The site on this bacterial four helix bundle protein poses a mixed chemical problem. Nonpolar side chains lie among lysines and acidic residues, partly on helices and partly along an N-terminal loop, so a binder has to cover greasy surface without stranding polar groups away from water.

Target sequence: MTIKSYKDLVVWQKGMDLVEMVYQVTKSFPKEELYGLTNQIRRAVVSIPSNIAEGHARHSTAEYRNFLSIARGSLAEVETQLLIAERLKYIEQQQLTEILSVQTEVNKMVNALINKLAPTPPYLSVPRP

The starting design is a helical minibinder of 79 residues: SDEDDAAIERAFRLHEGPIEEYHRKARAILANPDLSPEEKEEAIDRLFKRTKAKMKRMSEEAGGTPLAFLVVVDLLFVL

Computed backbone of the complex, before any changes:
């Protein structure tokens, strides 16, 4: 039953906020970056809520954790690309700080979920009751 | 940060019981042959809202952080 959609997940909602912020700030990137950094960061940031949604749609915690791990990789990529943009003067430090605050929040939520969904290591396993 | 991680872990421990109870009751609703699909959806929605409200009061009484609460609420959708 799909009474609770991935759209109700706070981590998904904040991932969508991050997408919006990245699309807004990249509107001011130089036109020559349209098929370079602008395209790359937009693809990476869209991947974050997309993978959260796809993981939620799966029927196993192992699959969900795997998609969350992909989203975590995309979070690191976006962070790197935002730092590149600031070093190239495409964005100011205040803009970077605001976006990275949201990126960090999403990253902490994703990490916490991955850790909670991680399987018990074999040497710590006990038989089920 | 290390403080955020600790707050999240405390929230997991605080809410483990209510989360388990939510999922147990939700499974019972889904398995009830006397309920239509629409009645099941309504019952689960009421259960979710009551569980979330209880967890919010527990988090406030324990001094939990907003981030930690948001993470454990998402567990209602996963587990």
């Amino acid at each position: 039953m799909t009474i609770k959609s991935y759209k109700d997940l706070v981590v998904w909602q904040k991932g969508m906020d991050l997408v919006e912020m990245v699309y807004q700030v990249t509107k001011s990137f130089p036109k020559e970056e349209l098929y370079g950094l602008t395209n790359q960061i937009r693809r990476a940031v869209v991947s974050i809520p997309s993978n959260i949604a796809e993981g939620h749609a799966r029927h196993s915690t192992a699959e969900y954790r795997n998609f969350l791990s992909i989203a975590r990789g995309s979070l690191a990529e976006v962070e790197t690309q935002l730092l590149i943009a600031e070093r190239l003067k495409y964005i100011e430090q205040q803009q970077l700080t605001e976006i990275l605050s949201v990126q960090t929040e999403v990253n902490k939520m994703v990490n916490a979920l991955i850790n909670k969904l991680a399987p018990t290591p074999p040497y710590l396993s006990v038989p089920r009751p | 940060s290390d403080e955020d991680d600790a707050a999240i872990e405390r929230a997991f421990r605080l809410h483990e019981g209510p989360i388990e109870e939510y999922h147990r009751k939700a499974r019972a609703i889904l398995a009830n042959p006397d309920l239509s699909p629409e009645e099941k959806e309504e019952a689960i929605d009421r259960l979710f809202k009551r569980t979330k409200a209880k967890m919010k009061r527990m988090s406030e009484e324990a001094g939990g952080t907003p981030l930690a609460f948001l993470v454990v609420v998402d567990l209602l959708f996963v587990l």

All the structures here are computed, and every statement about binding is a prediction from a modeled interface, not a measurement. Each replacement is made in the working design, meaning the best one so far.

S1D seems to leave predicted affinity intact. The binder's first residue only grazes target Lys108, as serine or as aspartate. A negative charge near a lysine looks attractive, but no salt bridge forms, perhaps because a chain end is too mobile to hold one. We keep serine.

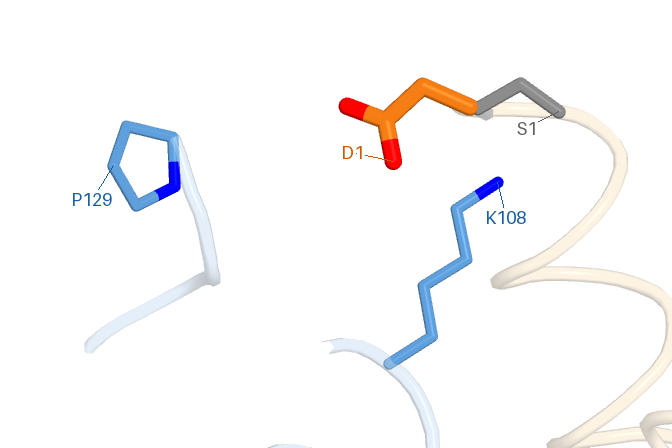
S1D is shown with target Lys108 and Pro129, with the old side chain gray, the new one orange and the target's residues blue. Only one of the repeated predictions is pictured each time, with dashes for its possible hydrogen bonds; the text goes by what most predictions agree on, which may be fewer bonds.

With E41I, the modeled complex stays about as stable as before. In the binder's second helix, Glu41 just brushes target Ile3, whereas isoleucine rests against it. The added nonpolar contact brings no clear benefit, and the working design is unchanged.

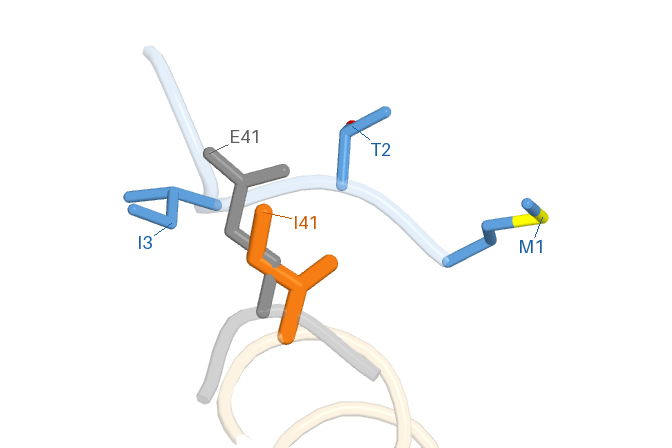
E41I is shown with target Met1, Thr2 and Ile3.

According to the structural model, I8V leaves binding essentially unaffected. Either side chain reaches target Ala112 from the binder's first helix, so the extra carbon of isoleucine appears dispensable. Binder Val71 and Leu75 pick up target Leu113 without shifting the outcome, and Ile8 stays.

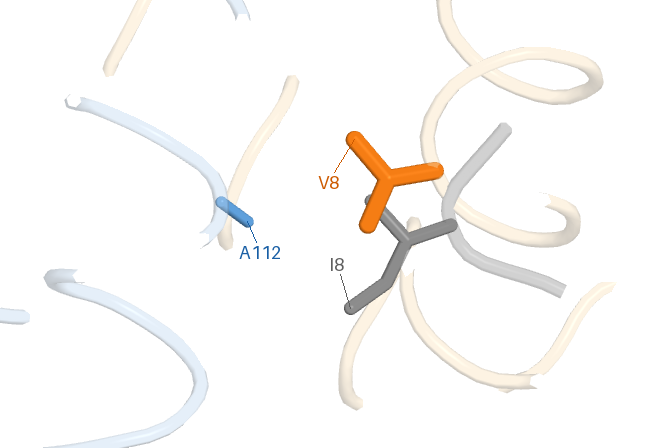
I8V is shown beside target Ala112.

F77M is a predicted improvement. In the binder's third helix, methionine lies against the same target residues as phenylalanine did: Lys4, Asp8 and Leu9. Nearby, binder Leu75 gains contact with target Leu113. A flexible, unbranched side chain may fit this surface more easily than a rigid ring and let the helix settle. Met77 enters the working design.

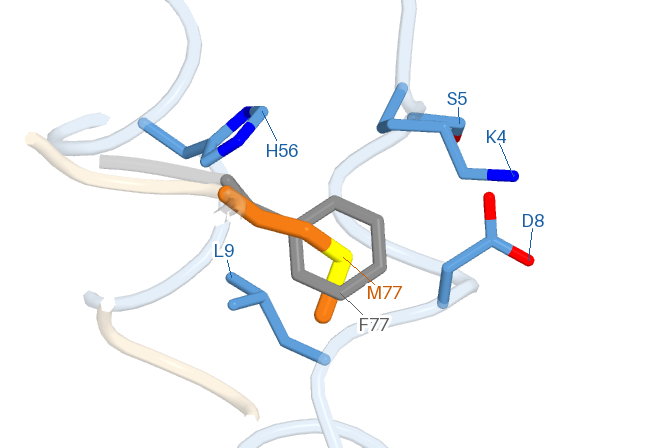
F77M is shown among target Lys4, Asp8, Leu9 and His56.

The E41L variant probably binds less strongly, going by the model. Binder Glu41 now has no persistent partner on the target, and leucine manages only a glancing contact with target Thr2. The contacts do not explain the loss, but neither nonpolar residue tried here has helped. Glutamate stays.

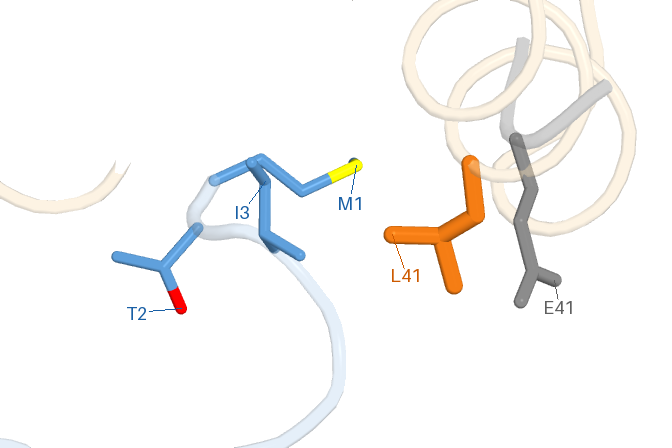
E41L is shown with target Met1, Thr2 and Ile3.

L67I is predicted to be unfavorable for binding. From the binder's third helix, Leu67 spans target Glu105, Lys108 and Met109, while isoleucine misses Lys108. The two are isomers, so the likely cause is shape: branching next to the backbone changes which surface the side chain can cover. We keep leucine.

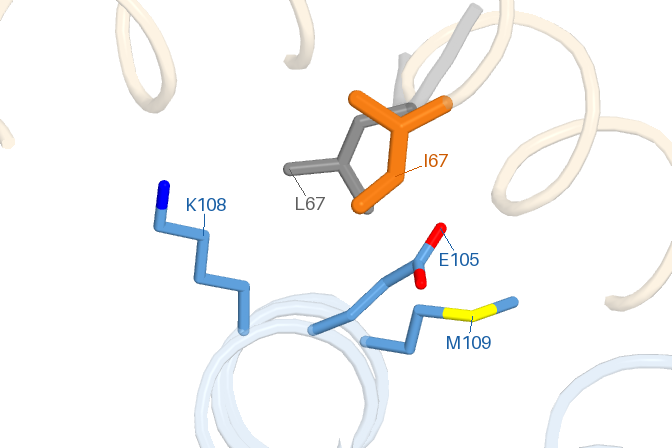
L67I is shown facing target Glu105, Lys108 and Met109.

L70G seems to enhance predicted affinity. Leu70, in the binder's third helix, leans on target Val10, while glycine only skims Val10 and Met109. Elsewhere, the backbone of binder Ser1 gains a hydrogen bond to target Lys108, and binder Leu79 meets target Leu117. Glycine usually costs helix stability, but removing bulk here may let the whole binder seat better. Gly70 is carried forward.

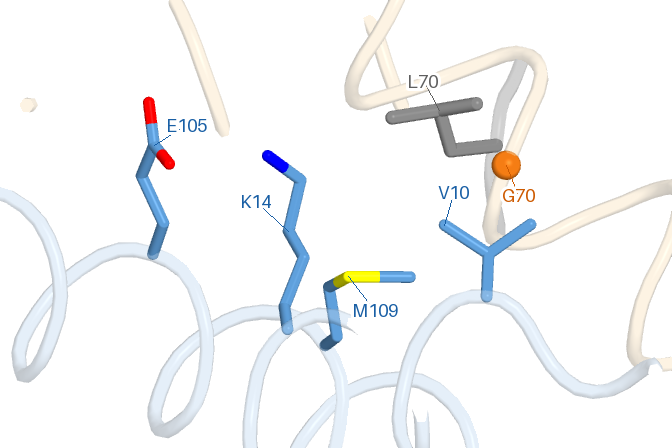
L70G is shown with target Val10, Lys14, Glu105 and Met109.

Owing to L67F, the modeled complex weakens. Binder Leu67 now contacts target Glu105 and Met109. Phenylalanine covers target Lys108, Met109 and Ala112 and makes a backbone hydrogen bond to Glu105. However, the binder's N-terminal contacts with Lys108 are reshuffled, and binder Asp45 comes close to the like charge of target Asp8. The ring may win its extra surface by displacing the binder, and leucine stays.

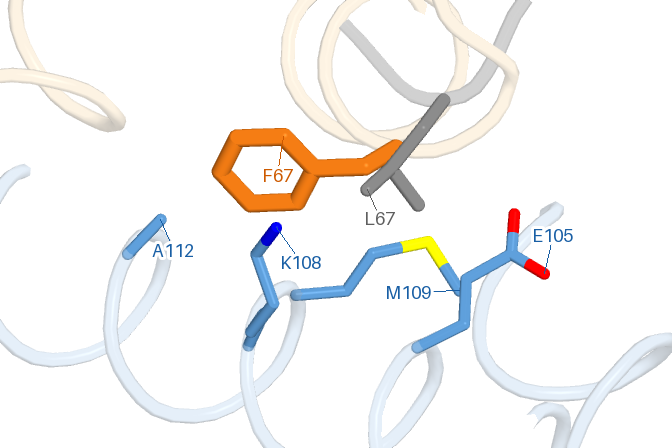
L67F is shown with target Glu105, Lys108, Met109 and Ala112.

According to the structural model, F48L decreases binding. Phe48, in the binder's second helix, has no lasting target contact in this working design. Leucine reaches target Lys4, but binder Leu75 loses target Leu113. Possibly the ring helps brace the binder's own helices, and we retain it.

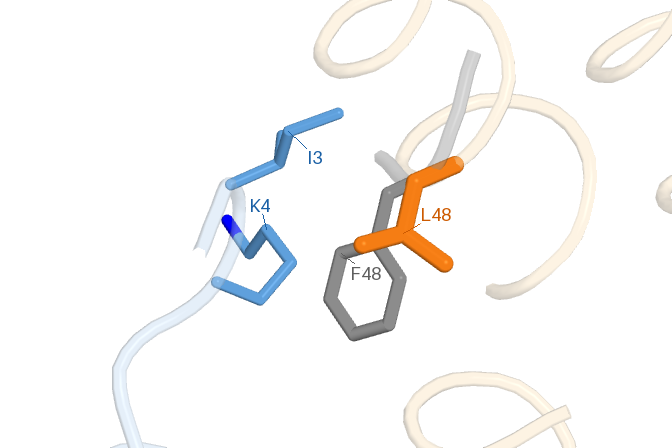
F48L is shown near target Ile3 and Lys4.

D74E is a large predicted setback. Asp74, in the binder's third helix, nestles among target Leu9, Val10 and Leu113 and hydrogen bonds to the backbone of Val10 and Val11. These valines lie near the start of a helix, where free amide groups suit a carboxylate. The glutamate variant cannot be placed reliably on the target, which suggests that the same charge on a longer arm is no substitute. Asp74 stays.

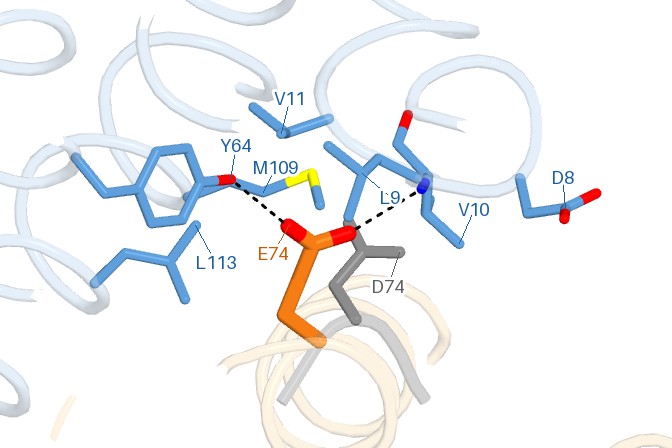
D74E is shown with target Leu9, Val10, Val11 and Leu113.

The Y22F variant is predicted to bind much more strongly. Tyr22, in the binder's first helix, makes no consistent target contact, whereas phenylalanine meets target Ile3. Binder Met77 also engages Ile3, adding a hydrogen bond between their backbones, and binder Leu30 reaches target Met1. In exchange, binder Ile44 and Leu79 release target Ile3 and Leu117, respectively. Removing a hydroxyl that is costly to bury plausibly lets the target's nonpolar N-terminus tuck in. Phe22 joins the working design.

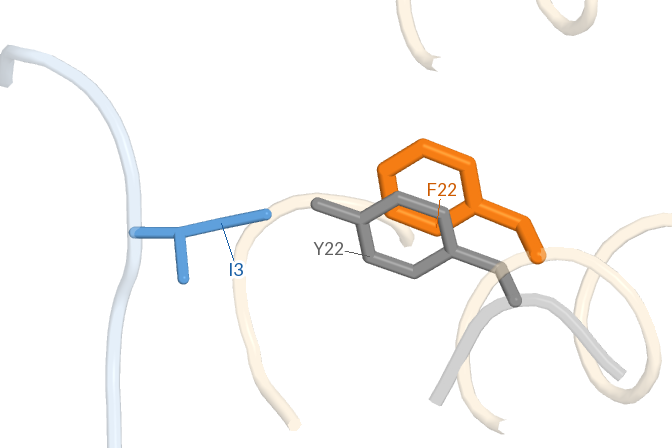
Y22F is shown beside target Ile3.

V78Y is strongly unfavorable for predicted binding. Just past the binder's third helix, Val78 sits against target Tyr64 and Leu117. Tyrosine keeps both, adds target Thr2 and hydrogen bonds to target His56, but binder Asp74 loses contact with target Leu113. Despite the added contacts, the ring may be bulky enough to disturb the neighboring fit. We keep valine.

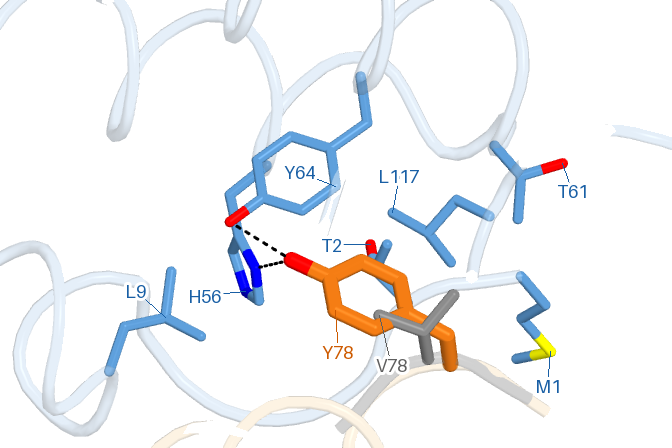
V78Y is shown among target Thr2, His56, Tyr64 and Leu117.

L79R seems to diminish predicted affinity sharply. The binder's terminal leucine lies against target Ile3 and shares a backbone hydrogen bond with target Met1. Arginine makes only faint contact with target Met1 and Thr61, and binder Met77 loses its packing against Ile3. A charged side chain apparently unsettles this nonpolar cluster, so Leu79 remains.

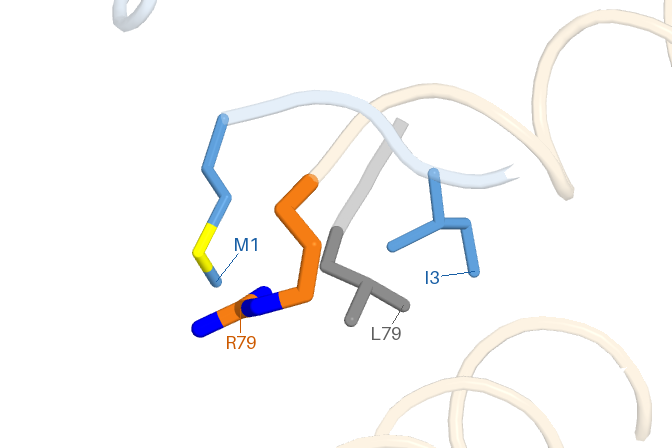
L79R is shown with target Met1 and Ile3.

With D5E, the modeled complex holds about as well as before. Asp5, in the binder's first helix, forms a salt bridge with target Lys108 that glutamate does not maintain, and the hydrogen bond from binder Ser1 also goes. Binder Asp4 takes over the salt bridge, which may compensate. The working design keeps Asp5.

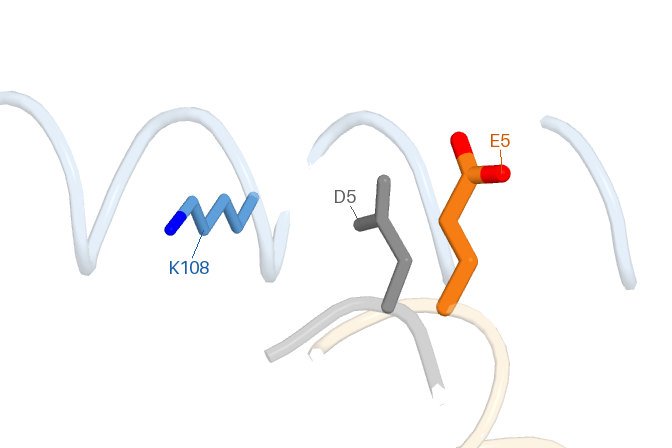
D5E is shown near target Lys108.

According to the structural model, V78S greatly decreases binding. Serine retains target Tyr64 but loses Leu117, and the backbone hydrogen bonds from binder Met77 and Leu79 to target Ile3 and Met1 both disappear. Taken with the tyrosine result, this suggests that the position needs a compact nonpolar side chain. Valine stays.

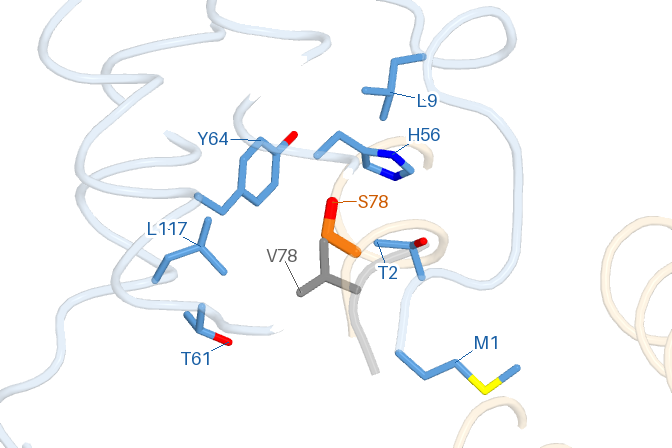
V78S is shown with target Met1, Tyr64 and Leu117.

D74P is a severe predicted setback. The model finds no dependable arrangement for this complex, so there are no new contacts to interpret. Proline lacks the carboxylate that meets the backbone of target Val10 and Val11, and it probably distorts the binder's third helix too. We retain aspartate.

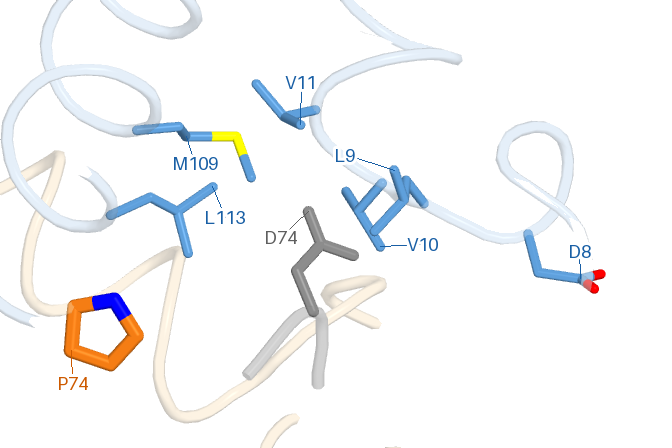
D74P is laid onto the working design's pose, beside target Leu9, Val10, Val11 and Leu113.

The G70R variant is expected to bind less strongly. Where glycine hardly meets the target, arginine contacts target Val10 and Lys14 and forms a salt bridge with Glu105. It also brings its positive charge near Lys14, while binder Ser1, Leu30 and Leu67 each lose a contact. Repulsion may contribute, but since leucine also trails glycine, bulk is the likelier common problem. Gly70 stays.

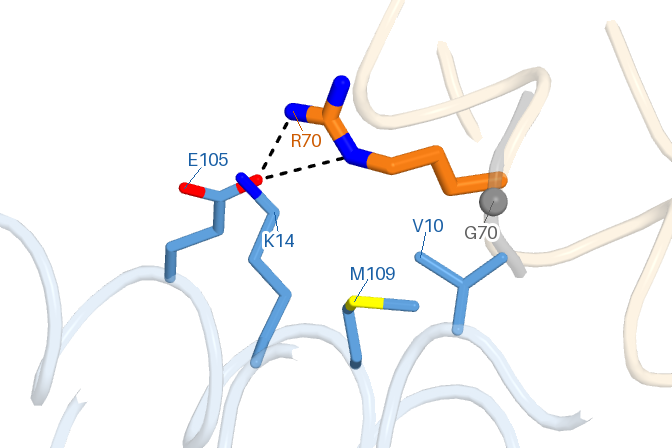
G70R is shown with target Val10, Lys14 and Glu105.

M77E is predicted to be highly unfavorable for binding. Glutamate still touches target Lys4 and Leu9, and hydrogen bonds to the Lys4 backbone, but gives up methionine's contacts with target Ile3 and Asp8. Binder Leu79 also lets go of target Met1 and Ile3. One new hydrogen bond probably cannot pay for putting a charge in this largely nonpolar spot, and Met77 remains.

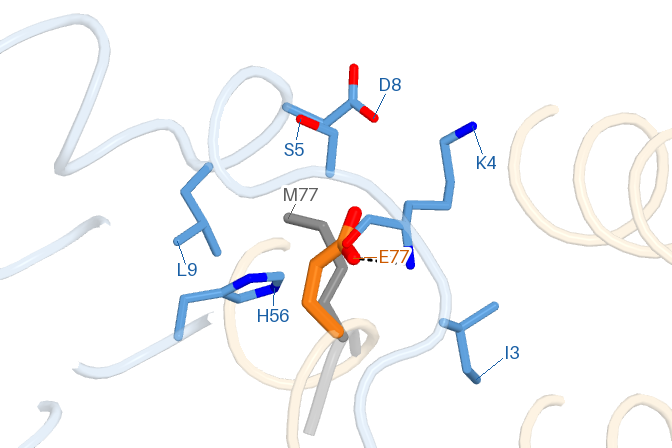
M77E is shown among target Ile3, Lys4, Asp8 and Leu9.

The best design overall is Y22F+L70G+F77M, which has a confidently modeled interface and is predicted to bind far better than the start: SDEDDAAIERAFRLHEGPIEEFHRKARAILANPDLSPEEKEEAIDRLFKRTKAKMKRMSEEAGGTPLAFGVVVDLLMVL

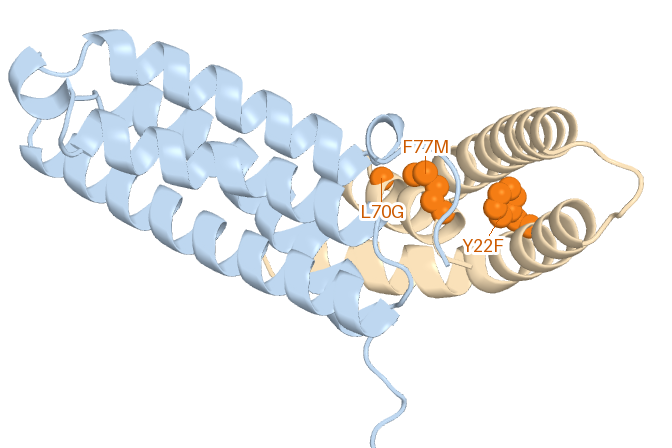
The final complex is shown with the target pale blue, the binder pale orange and the Y22F+L70G+F77M replacements as orange spheres.

For this target, the predictions favor a precise polar anchor next to well-fitted nonpolar contacts. The anchor is binder Asp74, hydrogen bonded to the backbone of target Val10 and Val11, and neither glutamate nor proline can stand in for it. Around the target's N-terminus, the preferred binder residues are phenylalanine at 22, flexible methionine at 77 and leucine at 79. All three touch target Ile3, and the last two also pair with the target's backbone. Binder position 78 does best with a compact valine against target Tyr64 and Leu117, position 67 with leucine against target Glu105 and Met109, and position 70 with no side chain at all. Binder Phe48 is also worth keeping.

The conservative or acidic replacements tried at binder positions 1, 5 and 8 make little predicted difference, and nonpolar residues at 41 offer no gain. The models argue against charge at 77 or 79, a hydroxyl at 22, a much larger or a small polar residue at 78, and added bulk at 67 or 70, even when the new side chain makes more contacts of its own.